The target is ATPase P from the Terrabacteria group; the sequence shown may be a single domain of it.

Target sequence: MIIEIPGYKTLDLDYLVLDYNGTIAVDGLIPPAIKERLLLLGDSFKIYVLTADTHGTAAAMCDGLPLEIMTFPSGSAMDEKLRILSSLGAKHCIAIGNGRNDVPMCQAAALSIAVMGTEGAYGKLLSECDVCTTSIADALDLLMLPKRLVATLRG

Starting minibinder sequence: SPSERRERINELIRQLKLIAQLMVSIYKKLKTKGLSPEEQERLMIIFSALKKRQEKVIKELSEVESQ

The two are predicted to dock like this:
């Protein structure tokens, strides 16, 4: 998806990279309204969900969604999130997160969105991202309705 | 390969199951009293988009099976 943002950037986006806990999931659960959006966004993006969860809870919640779950050892989340995003080509990535360990991947991504949702957000992440929203639904809707994104970021 | 084809078929079937569950959930919400006209319209838009995706997934499944 190519998005021209006058006075800001021209984006050439292929990959949607999502943090799990605190971003798409609240208390380990993905709401139906978020699953609806992820299903529809699967037509436009290759979707990756990043989690340290090795017990299969994230996999069960994501069953039937057009996405890939990428896991990593706990305690190395910050470095691993950046490594995974960079391996896809950071210039073609959207990063969405809420936490301190999302800062490096959000700094590297072509487009970054901080979500100040129910579990909160790391305050300094907001200054590292292109956009912030008060819900994950609003963040995903910027991608489903990209005129909102252009209006927010244009000069 | 035959194993990649089977995995893709299984992925598509799981997507169809999820789409059906979400469409039923939306249908039930549309039957609820007290929906604003704006919420009713939004739910109908989402339902229509899910139905279009359902049709696309069914077409892809047919194409994979005919390989």
């Amino acid at each position: 998806m190519i998005i021209e943002i006058p006075g800001y950037k021209t984006l050439d986006l292929d990959y949607l990279v999502l943090d799990y806990n605190g971003t798409i999931a609240v208390d380990g659960l993905i709401p139906p309204a978020i699953k609806e959006r992820l299903l529809l966004l699967g037509d436009s993006f290759k979707i990756y969900v990043l989690t340290a969860d090795t017990h299969g809870t994230a996999a069960a919640m994501c069953d039937g969604l057009p996405l890939e779950i990428m896991t990593f050892p706990s305690g190395s989340a910050m470095d691993e999130k950046l490594r995974i995003l960079s391996s896809l080509g950071a210039k073609h990535c959207i990063a969405i997160g809420n936490g301190r360990n999302d800062v490096p991947m959000c700094q590297a991504a072509a487009l970054s969105i901080a979500v100040m949702g129910t579990e909160g957000a790391y305050g300094k992440l907001l200054s590292e991202c292109d956009v912030c929203t008060t819900s994950i639904a609003d963040a995903l809707d910027l991608l489903m309705l990209p005129k909102r994104l252009v209006a927010t970021l244009r000069g | 390969s035959p194993s990649e084809r089977r995995e893709r078929i299984n992925e598509l079937i799981r997507q169809l199951k999820l789409i059906a569950q979400l469409m039923v959930s939306i249908y039930k919400k549309l039957k609820t009293k007290g929906l604003s006209p704006e919420e009713q319209e939004r739910l109908m838009i989402i339902f229509s988009a899910l139905k279009k995706r359902q049709e696309k997934v069914i077409k892809e499944l047919s194409e994979v099976e005919s390989q």

All structures and outcomes described here are computational predictions, not experimental measurements.

## Mutant 1: I46K

I46K places a lysine on helix 2 of the binder, where Ile46 rests against target Glu36. The modelled interaction gets much weaker, and the starting design remains the running best. The mutant cannot be placed reliably on the target, so its contacts are unknown. A lysine could in principle pair with Glu36, but here any such attraction apparently fails to make up for the lost isoleucine packing.

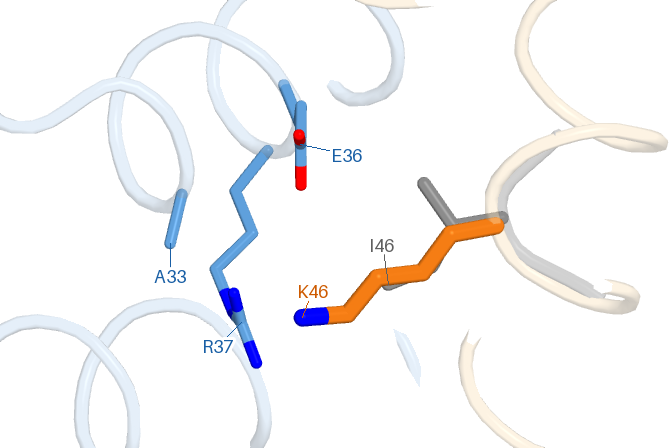
I46K laid onto the earlier design's pose, with the old side chain in gray, the new one in orange and target Ala33, Glu36 and Arg37 in blue. Only one of the repeated predictions is pictured each time, with dashes for its possible hydrogen bonds; the text goes by what most predictions agree on, which may be fewer bonds.

## Mutant 2: L22V and I46L

L22V shortens a helix 1 leucine that lies against target Pro32, Lys35 and Glu36, while I46L moves the branch point of the side chain beside Glu36. Predicted binding is greatly reduced, and neither edit is kept. No dependable binding mode emerges. Both edits preserve hydrophobic character, which suggests that reach or shape matters at one or both sites.

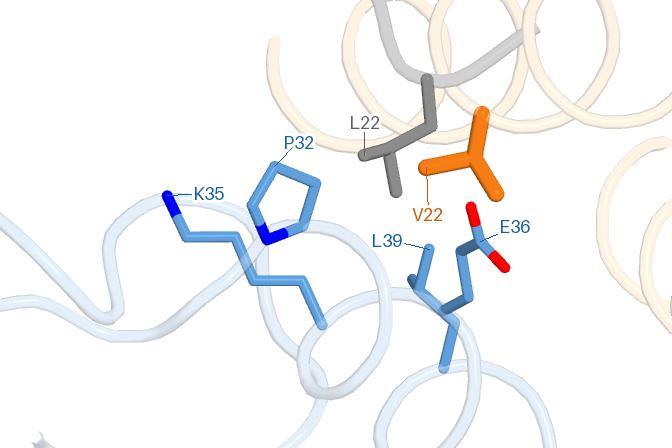
L22V with target Pro32, Lys35, Glu36 and Leu39.

## Mutant 3: R53I

R53I replaces a helix 2 arginine that forms a salt bridge with target Asp43, lies against target Leu39 and donates a hydrogen bond to the Leu39 backbone. The result is a far weaker modelled interaction, and the edit is dropped. The binder's position becomes uncertain. Isoleucine can make neither polar contact, and the starting interface may have too little else to offset their loss.

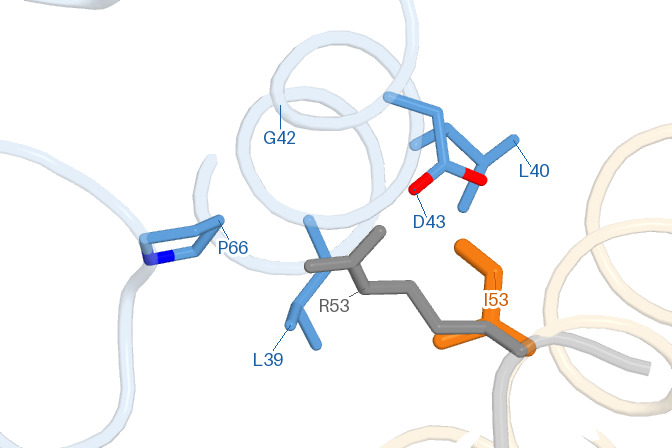
R53I with target Leu39, Leu40, Gly42, Asp43 and Pro66.

## Mutant 4: I46A and R53E

I46A trims the side chain touching target Glu36, and R53E reverses the charge of the residue that engages target Leu39 and Asp43. Predicted binding falls sharply, leaving the starting design as the running best. There is no trustworthy complex to inspect. Lost packing at binder position 46 and repulsion between the new glutamate and Asp43 are both plausible causes, but this pair does not separate them.

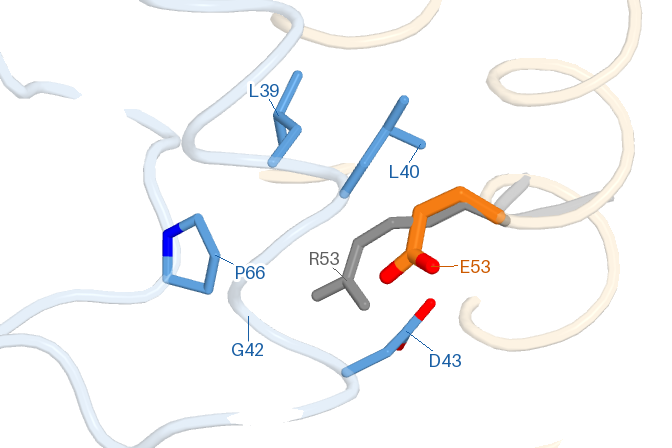
R53E laid onto the earlier design's pose, near target Leu39, Leu40 and Asp43.

## Mutant 5: Q15A and L18M

Q15A and L18M alter the part of helix 1 that faces a target loop. Binder Gln15 touches target Gly64, and binder Leu18 nestles against target Leu39, Gly64 and Leu65. The modelled interaction becomes much weaker, so both edits are discarded. The prediction does not settle on a placement. Alanine may be too short to reach the target, or flexible methionine may fill the leucine site poorly.

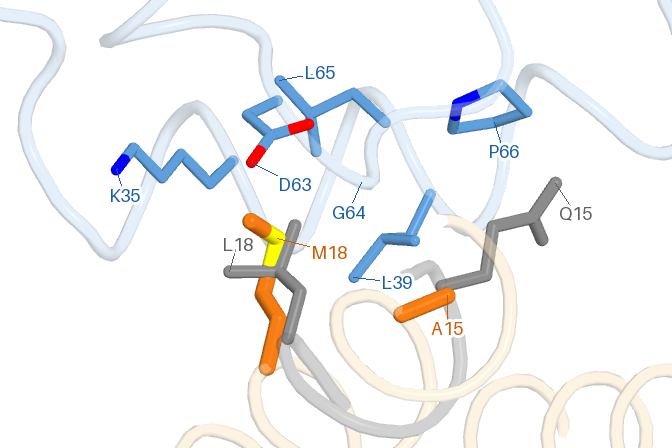
Q15A and L18M with target Lys35, Leu39 and the loop from Asp63 to Pro66.

## Mutant 6: A49N

A49N puts an amide on helix 2, where the methyl group of Ala49 meets target Leu40. This single edit greatly reduces predicted binding and is not retained. Although no reliable structure is available, the likely problem is a polar group facing a leucine, which offers no side-chain hydrogen bonds in exchange for displaced water. Asparagine also favors a helix less than alanine does.

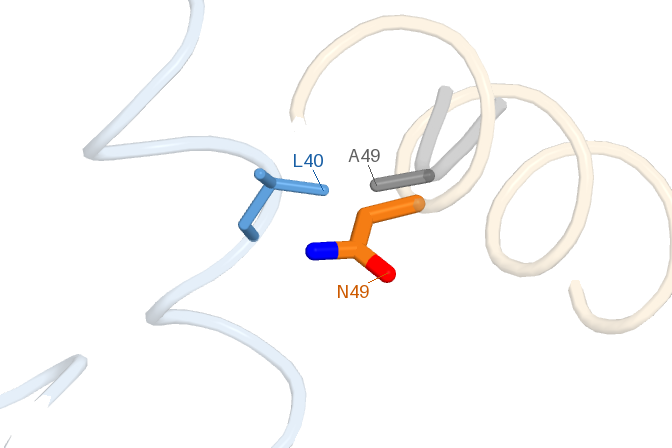
A49N with target Leu40.

## Mutant 7: K17R and A49M

K17R changes a helix 1 lysine that has no persistent contact with the target, and A49M lengthens the side chain facing target Leu40. Predicted binding is improved, and the mutant becomes the running best with both edits. Binder Arg17 stays out of steady contact, whereas Met49 lies against Leu40. A larger nonpolar surface on that leucine is the likelier source of the gain, although A49M is not tested alone.

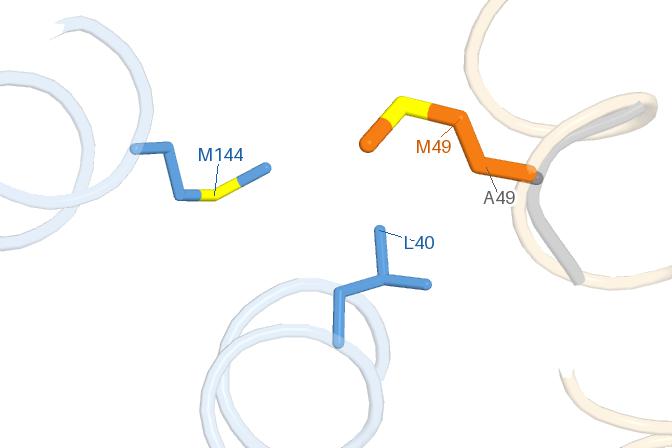
A49M with target Leu40 and Met144.

## Mutant 8: S25M and R42E

S25M replaces a helix 1 serine that makes no lasting target contact. R42E reverses the charge of a helix 2 arginine lying close to the equally positive target Arg37. The modelled interaction gets stronger, and both edits join K17R and A49M in the running best.

Binder Met25 now reaches target Pro32, and binder Glu42 forms a salt bridge with Arg37. One edit extends the nonpolar contact surface and the other turns a probable repulsion into an attraction, so either or both may account for the improvement.

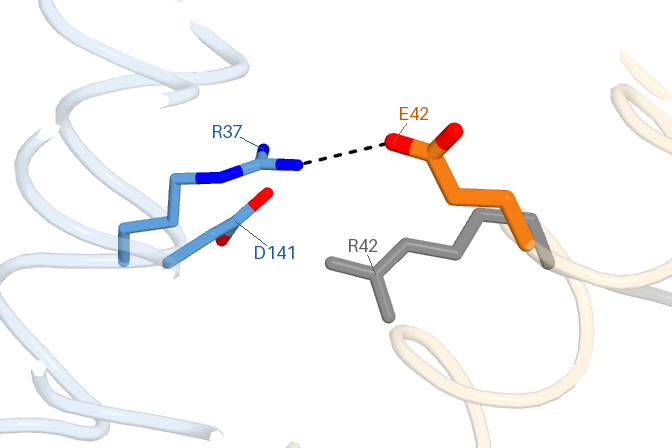
R42E with target Arg37 and Asp141.

## Mutant 9: N10S

N10S exchanges one small polar residue for another on helix 1, where Asn10 has no regular partner on the target. Predicted binding is essentially unchanged, and the running best keeps its asparagine. The serine finds no partner either, as expected for a position outside the interface.

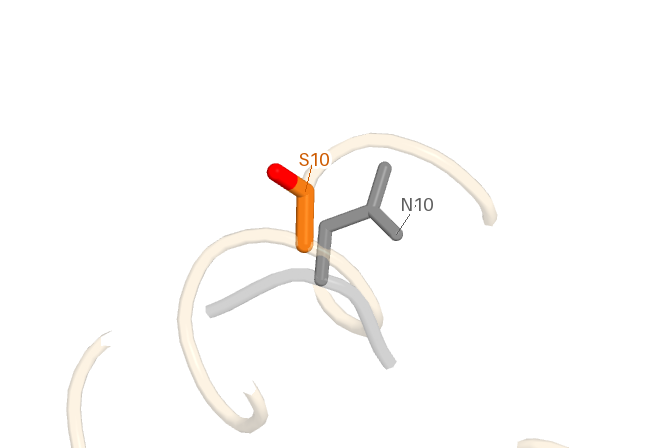
N10S, with no target residue near enough to be drawn.

## Mutant 10: I46R and R53L

I46R introduces a positive charge where binder Ile46 touches target Glu36. R53L removes the arginine that bonds to the backbone of target Leu39 and lies against target Asp43 in a salt bridge. The modelled interaction is about as strong as before, and neither edit is carried forward.

Binder Arg46 forms a salt bridge with Glu36, and Leu53 settles against target Leu39 and Leu40. However, the polar contacts of Arg53 are gone, binder Glu42 loses its bridge to target Arg37, and binder Leu50 no longer touches Leu39 or Leu40. Gains and losses appear to cancel. The contrast with I46K and R53I may reflect arginine's longer reach, leucine's better fit in a helix, or support from the edits already retained.

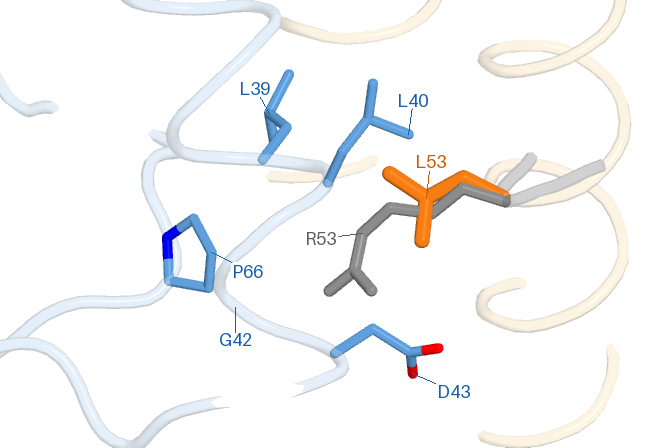
R53L with target Leu39, Leu40, Gly42, Asp43 and Pro66.

## Mutant 11: I26T

I26T substitutes a smaller, more polar residue for a helix 1 isoleucine that leans on target Glu36 in the running best. Predicted binding is reduced by a wide margin, and Ile26 stays. The mutant has no well-defined position on the target. Glutamate has a nonpolar stem beneath its charged tip, and isoleucine probably covers it in a way that threonine cannot.

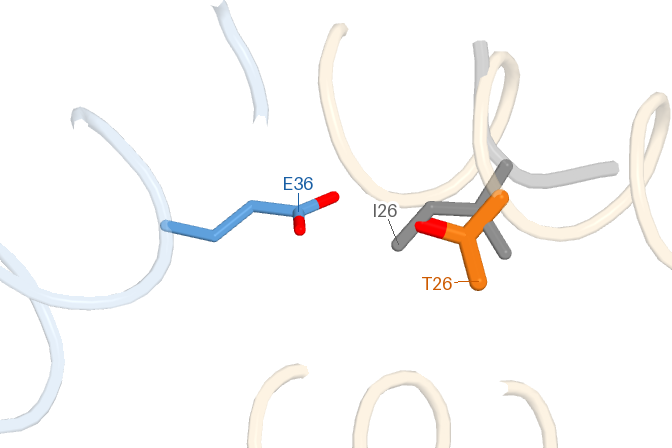
I26T with target Glu36.

## Mutant 12: I19K and M49D

I19K and M49D put charges at nonpolar sites: binder Ile19 touches target Leu39, and binder Met49 at this stage contacts target Leu40 and Met144. The modelled interaction gets weaker, so the running best stands.

The binder adopts a different pose, with its Lys19 lying against target Asp63 in a salt bridge and its Asp49 paired with target Lys35. These ion pairs seem not to repay the loss of hydrophobic packing on the target leucines. New salt bridges alone are therefore no assurance of better predicted binding.

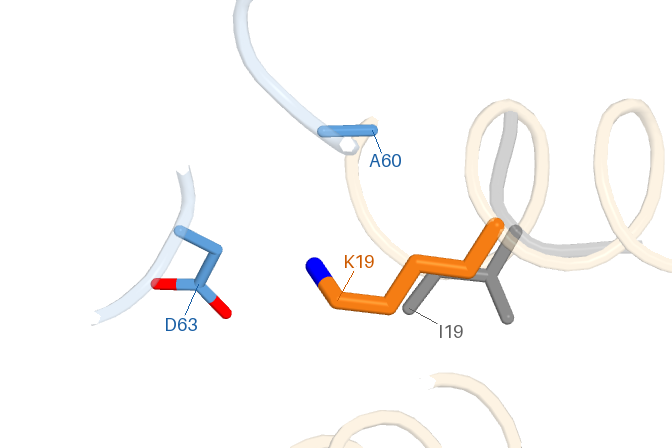
I19K with target Ala60 and Asp63, the old binder laid onto the new pose.

## Mutant 13: I45E and E55K

I45E and E55K change helix 2 residues, neither of which is in steady contact with the target. A large drop in predicted binding follows, and both edits are rejected. No credible arrangement of the complex is found, and the earlier contacts do not explain why. One possibility is that a charge at binder position 45 is poorly tolerated near target Leu145; another is that the edits disturb the binder's own helices.

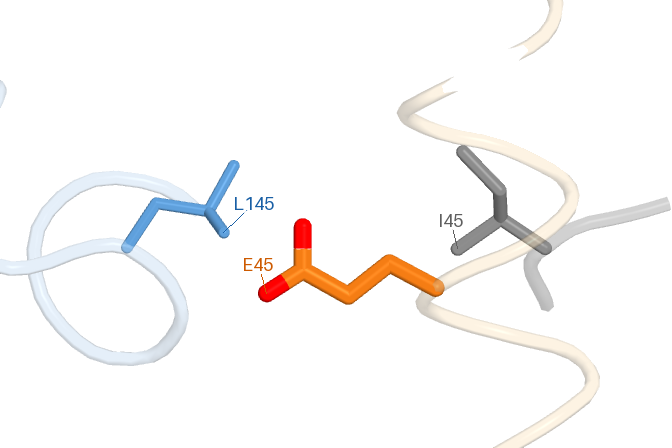
I45E with target Leu145.

## Mutant 14: Q15M

Q15M swaps an amide for a thioether side chain of similar length at binder position 15, which touches target Leu39 in the running best. The modelled interaction strengthens, and this mutant becomes the running best. Met15 keeps the Leu39 contact and also reaches target Pro66. Because the edit is made alone, the gain belongs to it, probably because methionine suits these nonpolar neighbors better than glutamine does.

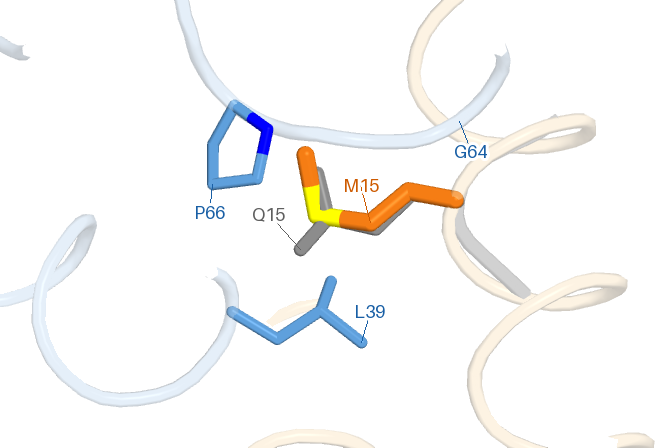
Q15M with target Leu39, Gly64 and Pro66.

## Mutant 15: L22F and M25F

L22F and M25F place aromatic rings on successive turns of helix 1. Binder Leu22 contacts target Pro32, Lys35 and Glu36, and binder Met25 also rests on Pro32. Predicted binding is much reduced, and neither ring is kept. The binder can no longer be positioned with confidence. One or both phenylalanines may be too bulky or rigid to lie close against the target helix.

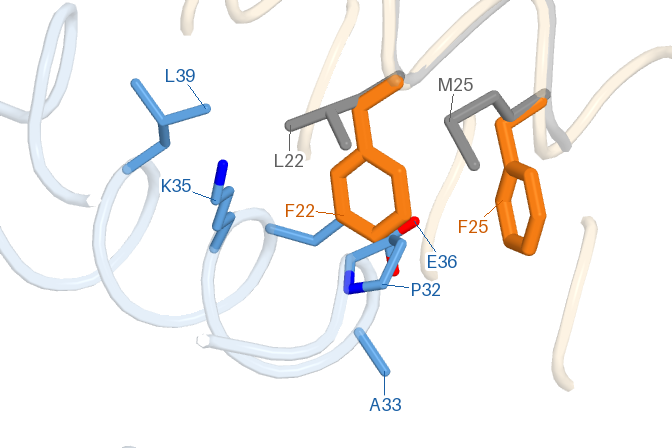
L22F and M25F laid onto the earlier design's pose, with target Pro32, Ala33, Lys35, Glu36 and Leu39.

## Mutant 16: M15F and L50M

M15F enlarges the residue touching target Leu39 and Pro66, while L50M replaces a helix 2 leucine seated against target Glu36, Leu39 and Leu40. The modelled interaction weakens greatly, and the running best stays as it is. With no reliable complex, the cause is uncertain: the ring may crowd the target loop, or methionine may fail to reproduce the fit of the branched leucine.

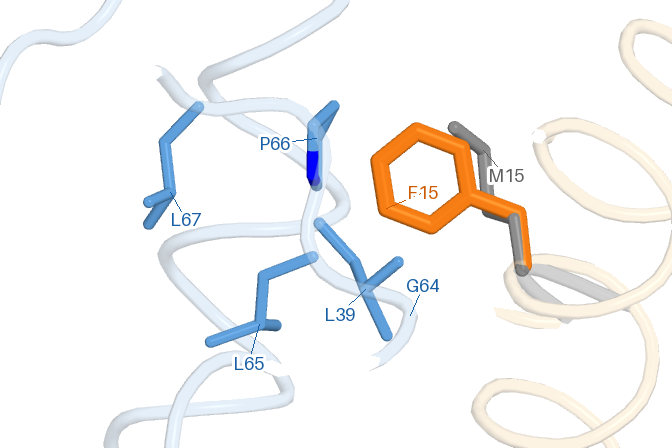
M15F laid onto the earlier design's pose, with target Leu39 and Gly64 through Leu67.

## The resulting design

The overall best is mutant 14, which carries Q15M, K17R, S25M, R42E and A49M. Its predicted binding is greatly improved over the starting design, and its interface is modelled with confidence.

Final sequence: SPSERRERINELIRMLRLIAQLMVMIYKKLKTKGLSPEEQEELMIIFSMLKKRQEKVIKELSEVESQ

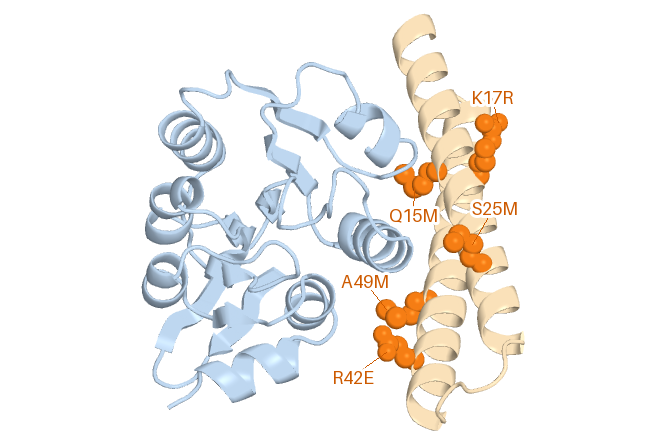
The final complex, with the target in pale blue, the binder in pale orange and side chains that differ from the start as orange spheres.

## What the predictions favor

The predictions favor a binder whose two helices cover the target's Pro32 to Leu40 stretch and the neighboring loop with nonpolar, nonaromatic side chains. On helix 1, Met15, Leu18 and Ile19 gather around target Leu39, with Met15 and Leu18 extending to the target loop from Gly64 to Pro66. Binder Leu22, Met25 and Ile26 together cover target Pro32, Lys35 and Glu36. On helix 2, Ile46, Met49 and Leu50 continue this surface over target Glu36, Leu39, Leu40 and Met144. Methionine suits binder positions 15, 25 and 49, although only its effect at 15 is isolated.

Around this core, the favored charges complement the target: binder Arg14 meets target Asp63, binder Glu42 meets target Arg37 despite lying near target Asp141, and binder Arg53 and Lys56 meet target Asp43. Arginine at binder position 46 combined with leucine at 53 is a tolerated alternative with no predicted gain.

The predictions disfavor small polar residues at binder positions 26 and 49, as well as the lone edits I46K and R53I in the starting design. On the less specific evidence of paired edits, they also argue against charges at 19 and 49, an acid at 53, aromatic rings at 15, 22 and 25, and I45E with E55K. Even conservative replacements of binder Leu18, Leu22, Ile46 and Leu50 occur only in mutants with much weaker predicted binding, so the shapes of these side chains appear worth preserving along with their hydrophobicity.